Minibinder design against a DUF2313 domain-containing protein from Paenibacillus

Target sequence: MYPKLVAPFEIIPFEIMTKKEAKQYFDWFVLQIPTRIDTLIAHYVETLGGGKEELDLSQESLVNLWKWFIQRIEMVPKTKEELEEDVDAAPDWLKEEVANNTLKFSEFTSSLIIDVGIYFGSVFLNEMRTLEWGIIHKPKNHVDINRPVITGFKKMELNPISVVNNSSLAIVEKNSNENQLFELYNIWKEYL

Starting binder sequence: MHRILLTLQVIASGLSRNATLAVPVIFRLFYRLANGTPEEKEEYKRRLRKLARLFKENLGEFSEEEIEVINKIFDMVDDYIKSQ

Modelled complex:
Amino acid sequence: MYPKLVAPFEIIPFEIMTKKEAKQYFDWFVLQIPTRIDTLIAHYVETLGGGKEELDLSQESLVNLWKWFIQRIEMVPKTKEELEEDVDAAPDWLKEEVANNTLKFSEFTSSLIIDVGIYFGSVFLNEMRTLEWGIIHKPKNHVDINRPVITGFKKMELNPISVVNNSSLAIVEKNSNENQLFELYNIWKEYL
Amino acid sequence: MHRILLTLQVIASGLSRNATLAVPVIFRLFYRLANGTPEEKEEYKRRLRKLARLFKENLGEFSEEEIEVINKIFDMVDDYIKSQ
Repeated sequence: MYPKLVAPFEIIPFEIMTKKEAKQYFDWFVLQIPTRIDTLIAHYVETLGGGKEELDLSQESLVNLWKWFIQRIEMVPKTKEELEEDVDAAPDWLKEEVANNTLKFSEFTSSLIIDVGIYFGSVFLNEMRTLEWGIIHKPKNHVDINRPVITGFKKMELNPISVVNNSSLAIVEKNSNENQLFELYNIWKEYL
Repeated sequence: MHRILLTLQVIASGLSRNATLAVPVIFRLFYRLANGTPEEKEEYKRRLRKLARLFKENLGEFSEEEIEVINKIFDMVDDYIKSQ
């Protein structure tokens, strides 16, 4: 069992947040970062991933983390209601393929993905003084609108939770590579 | 294949909300294409080609930037298919 990240206030959909609501979420999220990293490291040690020194926020530690994490990815079926909501939200031309996507990450895996993402983002901040957590305020249709992201890259912002989520989907689809997250780190460095 | 998938993830990070529903679908089909049996590969090629056609029929839903990026994604998929 892995502790969920739970806010002490209602989280409305990010796409409809006001700037004030987005800042409330962001300020809370940033305050959680040290605790979430500690929680992840404790779980790594408790489940025999290795010693805590192996997760030292270095870029090399991403290999240790990813190798351990990919063994903990669990998929569960969507409920009928969840699938219907996904199909209803999709544009018409995508509905058939969205209807075929019947699996989701378990709550355990989803909670780990958040913390692996926080860890991944924190590795960047540990290495690069020009990077920082920030909020995307525009354009209104941005995929990461109102979400915490790493800012300071050229041309784009990094949502490290989203990157880990997408990389986890690649593992599920039998594209497994224990170096994947480390390689993504090095590719993102090209946008400094 | 691995390098292509990493490149696609970085490209997708720059997309708007309208594109984020399409990109995971394209990636999932592409992952399955890459790892499928010969029969599975033909099915996923068909579904990817259908999706590319449907995208072209619905361009009005996307900005010029989104169209450019999604076209690059489909081009990389097509190049992969041709290289097999």

All structures and binding effects described here were predicted by computation, and none is an experimental finding.

1. With p.Ala22Thr and p.Phe55His in place, the binder was predicted to bind far worse than the starting design, which remained the running best. Binder residue 22, in helix 2, still lay against target Trp93 and Leu94, and residue 55, in helix 3, still met Trp93. Both mutations put polar groups against a hydrophobic patch, where shedding water may have been costly, but their effects could not be separated.

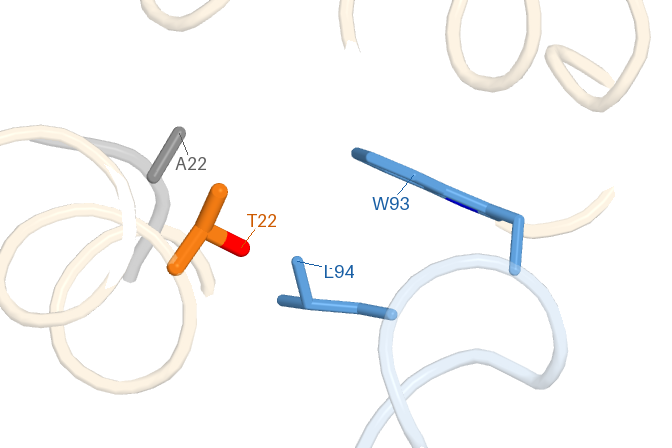
The p.Ala22Thr site beside target Trp93 and Leu94, with the old side chain in gray, the new one in orange and target residues in blue. Here and below, any dashes link polar atoms that lie close in one sampled model; the discussion ignores those that don't recur across predictions.

2. The binder bearing p.Thr20Ile, p.Ala22Lys and p.Asn35Gly was expected to engage the target less tightly than the running best, and was dropped. In helix 2, Ile20 kept threonine's contact with target Val143, while Lys22 brought a charge near target Trp93 and Leu94. Binder Asn35 had hydrogen-bonded to the target backbone at Glu173 and Lys174, whereas glycine only grazed target Asn175. The added charge, the lost bonds or glycine's poor helix propensity could each have contributed.

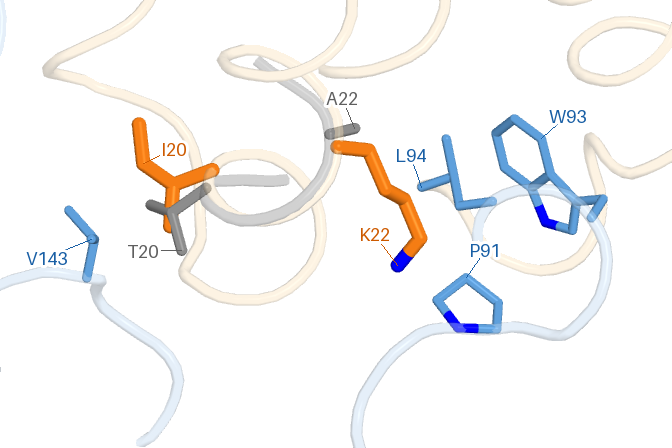
The p.Ala22Lys and p.Thr20Ile sites with target Pro91, Trp93, Leu94 and Val143.

3. Introducing p.Ile11Ala greatly raised the predicted affinity, and this variant became the running best. Binder Ile11, in helix 1, had made no stable target contact, and alanine only brushed target Tyr191. Nearby, the backbone of binder Gly14 gained a hydrogen bond to target His142, although binder Arg28 lost one to target Asn101. The smaller side chain may have let the loop after helix 1 settle against the target, which would make the benefit indirect.

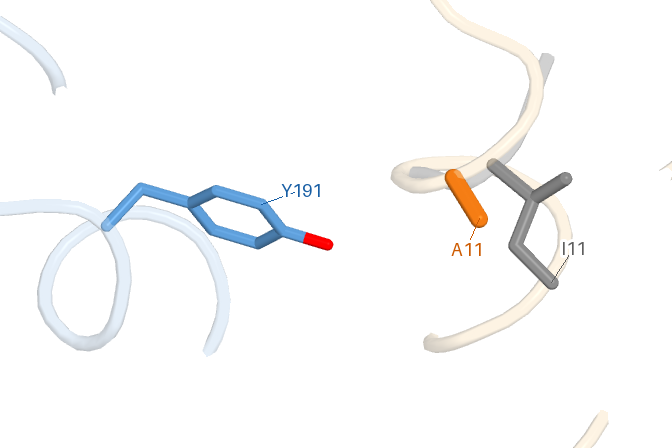
The p.Ile11Ala site with target Tyr191.

4. Upon p.Arg3His, p.Ser13Gln and p.Asn18Asp, the complex was predicted to form more readily, and all three mutations entered the running best. In helix 1, His3 kept arginine's packing against target Ile187 but gave up its salt bridge to target Glu190. Gln13, in the following loop, rested on target Trp188 as serine had. In helix 2, Asp18 reached target Pro91, where asparagine had lacked a steady partner, and elsewhere binder His2 picked up target Ser176. No single mutation could be credited, but the salt bridge appeared dispensable.

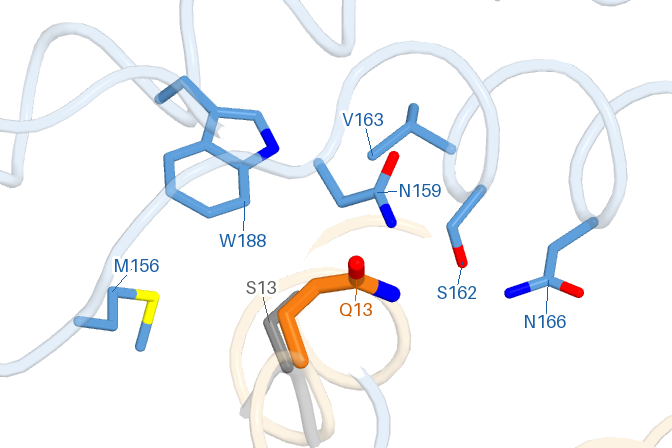
The p.Ser13Gln site with target residues including Ser162, Val163, Asn166 and Trp188.

5. The p.Ala22Val form performed on a par with the running best in the predictions and was not kept. Valine held on to target Trp93 but left target Leu94. Binder Glu61 gained a hydrogen bond to that tryptophan, while binder Asp18 lost target Pro91 and binder Leu21 lost target Ala90 and Leu94. Position 22 thus seemed to tolerate a slightly larger nonpolar side chain, perhaps by trading some contacts for others.

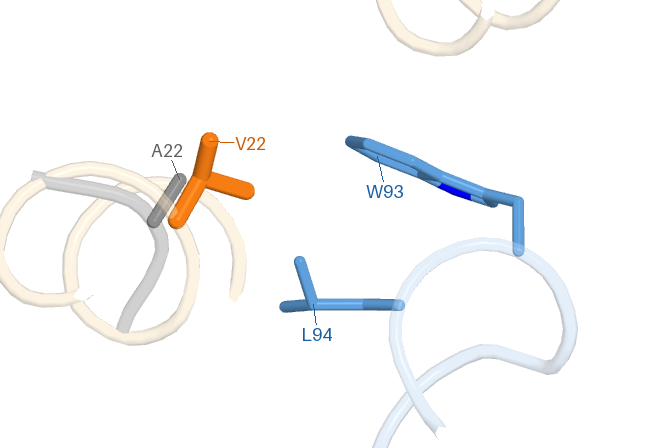
The p.Ala22Val site with target Trp93 and Leu94.

6. Together, p.Thr7Val and p.Val25Ile seemed not to matter for modelled binding, and the running best stood. In helix 1, Val7 only skimmed target Ile187, like threonine before it. In helix 2, Ile25 stayed against target Glu97 but lost valine's contact with target Leu94. Binder Leu6 and Leu51 gained packing against target Gln180 and Glu97, respectively, while binder His2 left target Ser176 and binder Asn35 lost its bond to the target's Lys174 backbone. These shifts may have cancelled out.

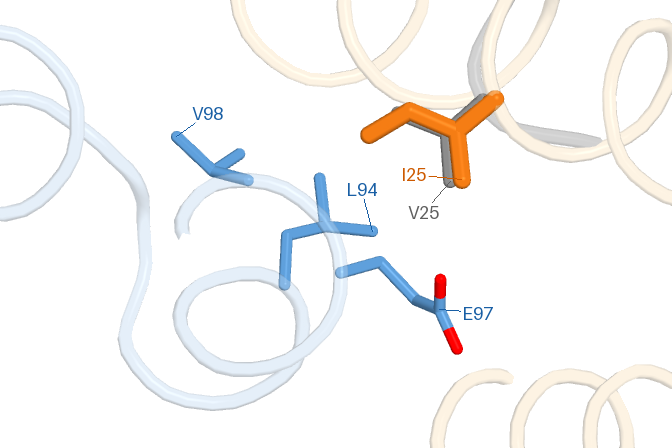
The p.Val25Ile site with target Leu94, Glu97 and Val98.

7. With p.Gln9His, p.Arg28His and p.Phe55Gly, predicted binding was far worse, and the variant was discarded. In helix 1, His9 sat more firmly against target Asn166 and Ser167 than glutamine had. However, His28 in helix 2 lost arginine's reach to target Asn101 and Glu173, and Gly55 retained only a trace of phenylalanine's contact with target Trp93. Removing that ring could have hollowed the tryptophan's pocket and weakened helix 3. Both variants that replaced binder Phe55 fared badly, though neither isolated it.

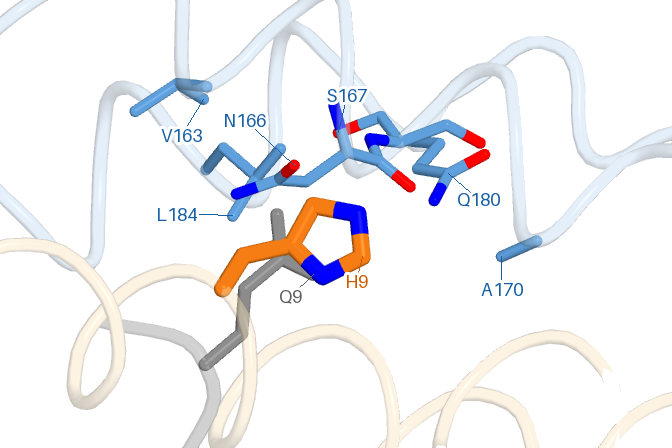
The p.Gln9His site with target residues including Val163, Asn166, Ser167 and Leu184.

8. The binder bearing p.Thr7Val and p.Lys82Ala was predicted to engage the target less tightly than the running best, so neither mutation was retained. Val7 now packed against target Ile187, and binder residue 82, in helix 4, had no steady target contact as either lysine or alanine. Binder His2 exchanged target Ser176 for a hydrogen bond to target Asn177, and binder Leu6 gained target Gln180. These contacts did not explain the decline.

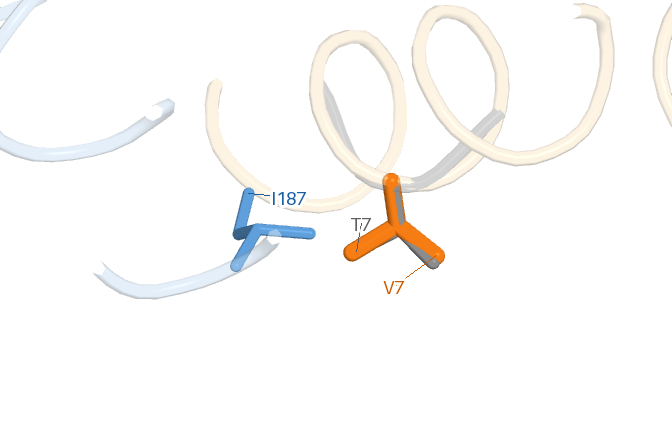
The p.Thr7Val site with target Ile187.

9. Introducing p.Gly14Ala sharply lowered the computed affinity, and glycine stayed. In the loop between helices 1 and 2, binder Gly14 had formed a backbone hydrogen bond to target His142, whereas alanine made no lasting contact. Binder His3 and Val10 also lost target Ile187, and a new salt bridge between binder Arg17 and target Glu15 did not compensate. Glycine permits backbone angles and close approaches that other residues disfavor, so even a methyl group may have displaced this loop.

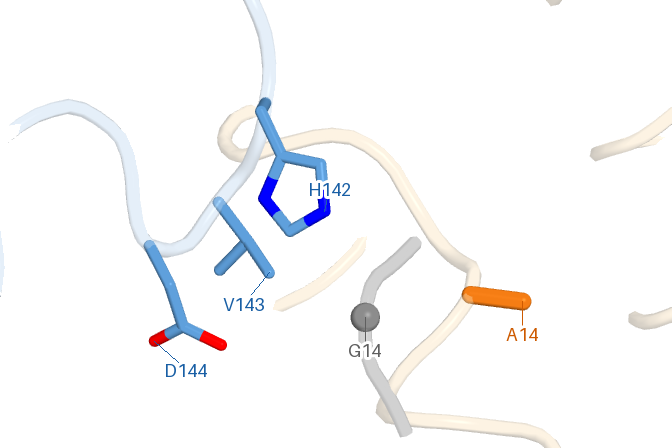
The p.Gly14Ala site with target His142, Val143 and Asp144.

10. Upon p.Thr7Val and p.Pro24Lys, the modelled complex formed more readily, and the pair joined the running best. Val7 again only skimmed target Ile187. Binder Pro24, in helix 2, had lacked a steady target contact, and lysine lightly touched target Asn165 and Asn166. Binder Leu21 gained target Val98, while binder His2 and Leu6 shifted as in variant 8. Proline lacks the amide hydrogen that bonds within a helix, so replacing it may have steadied helix 2. Since earlier variants with Val7 had brought no gain, Lys24 was the likelier contributor, although it was never tested alone.

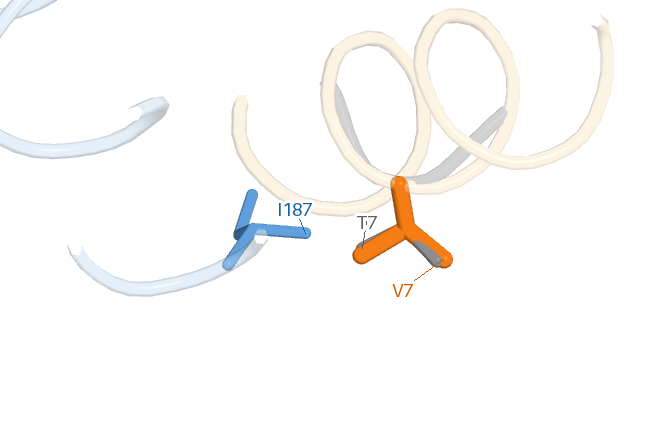
The p.Thr7Val site shown against target Ile187.

11. Against the target, the p.Val25Ile form was predicted to match the running best, which stayed unchanged. This time isoleucine preserved valine's contacts with target Leu94 and Glu97, and binder Arg28 gained packing against target Glu173. The site apparently accepted either branched hydrophobic residue, with no reward for the extra carbon.

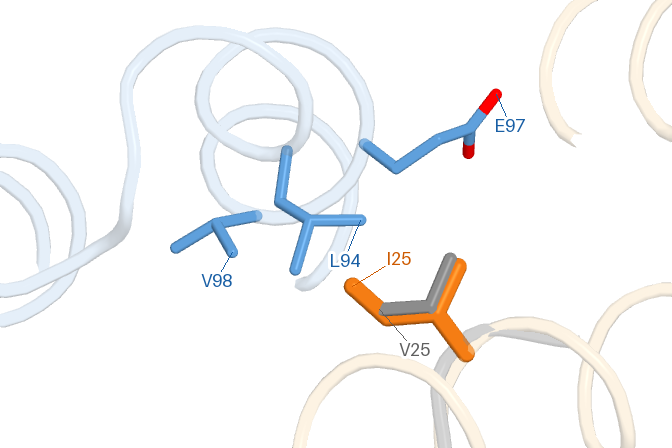
The p.Val25Ile site among target Leu94, Glu97 and Val98.

12. The combination of p.Thr20Leu and p.Leu21Phe seemed to hurt binding in the model and was set aside. In helix 2, Leu20 still met target Val143. Phe21 kept target Ala90 and Val98 but exchanged target Leu94 for Pro91. The bonds from binder Gly14 to target His142 and from binder His2 to target Asn177 disappeared, as did binder Leu6's contact with target Gln180. Added bulk at either position may have nudged the loop and helix 1 out of place.

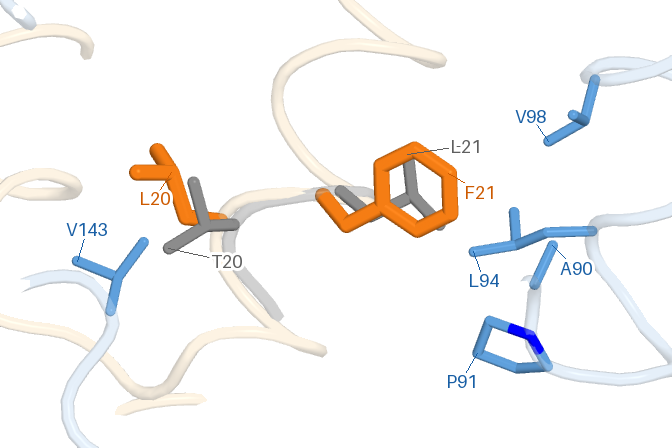
The p.Leu21Phe and p.Thr20Leu sites with target Ala90, Pro91, Leu94, Val98 and Val143.

13. With p.Arg47Ile in place, predicted binding was about the same, and arginine was retained. Binder Arg47, in helix 3, had formed a salt bridge with target Glu97, and isoleucine simply packed against that residue. Water competes for charged groups, so the bridge may have been worth little more than the packing that replaced it.

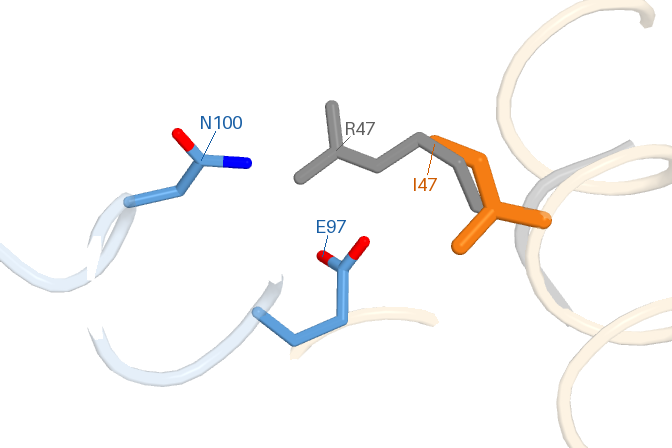
The p.Arg47Ile site with target Glu97 and Asn100.

14. The binder bearing p.Val25Ile and p.Lys82Ala was expected to engage the target about as tightly as the running best, and was not adopted. Ile25 reproduced the contacts of variant 11, and binder Ala82 made no steady contact. Since Ile25 alone had been neutral, losing Lys82 appeared harmless here, which cautioned against blaming it alone for variant 8.

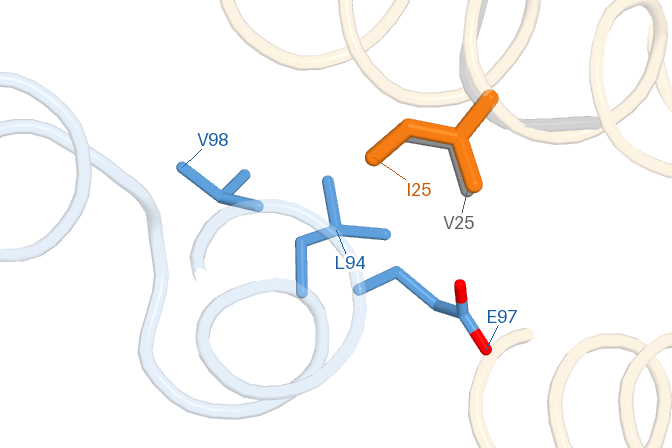
The p.Val25Ile site next to target Leu94, Glu97 and Val98.

15. Introducing p.Leu6Glu left the predicted affinity about unchanged, and leucine stayed. Binder Leu6, in helix 1, had lain against target Gln180, Glu183, Leu184 and Ile187. Glutamate kept only Glu183 and Leu184, placing its negative charge near that of Glu183, and binder His2 moved from target Asn177 back to Ser176. Less packing and like charges would ordinarily carry a cost, so the contacts did not account for this tolerance.

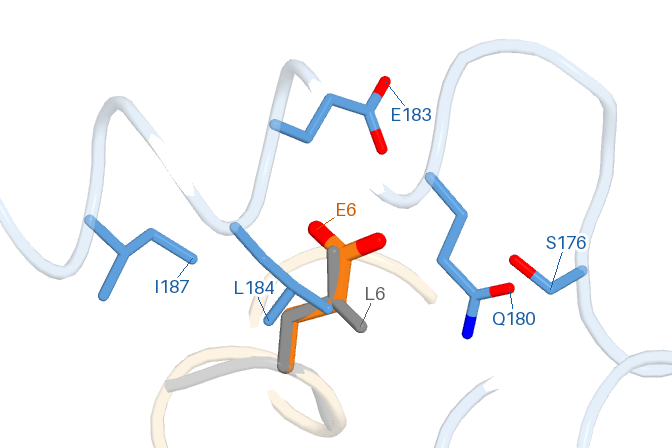
The p.Leu6Glu site with target Ser176, Gln180, Glu183, Leu184 and Ile187.

The best design overall was variant 10, carrying p.Arg3His, p.Thr7Val, p.Ile11Ala, p.Ser13Gln, p.Asn18Asp and p.Pro24Lys. It was predicted to bind far better than the starting design, with a confidently modelled interface.

Final binder sequence: MHHILLVLQVAAQGLSRDATLAVKVIFRLFYRLANGTPEEKEEYKRRLRKLARLFKENLGEFSEEEIEVINKIFDMVDDYIKSQ

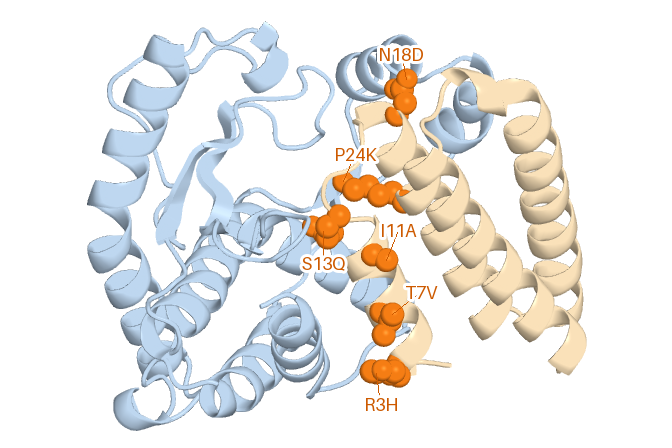
The whole final complex, with the target in pale blue, the binder in pale orange and side chains that differ from the start as orange spheres.

The predictions favored a binder whose loop lay close along target residues 140 to 143, held by backbone hydrogen bonds from binder Gly14, Leu15 and Arg17. The clearest preferences were glycine over alanine at binder position 14 and alanine over isoleucine at position 11. They also favored a largely nonpolar surround for target Trp93, Leu94 and Val98, supplied by binder Leu21, Ala22, Val25, Leu51, Leu54, Phe55 and Phe62. Valine was tolerated at 22 and isoleucine at 25. Binder Val10 covered target Ile187, Trp188 and Tyr191, with Gln13 also against the tryptophan.

Among polar contacts, the favored design paired binder Arg32 with target Glu173, binder Lys50 with target Glu96, and binder Asn35 with the target backbone at 173 and 174, although none was tested alone. Binder positions 6 and 47 each accepted very different chemistry. On the weaker evidence of combined mutations, the predictions argued against polar or charged residues at binder position 22, replacing Phe55, shortening Arg28 or Asn35, adding bulk at 20 and 21, and keeping proline at 24.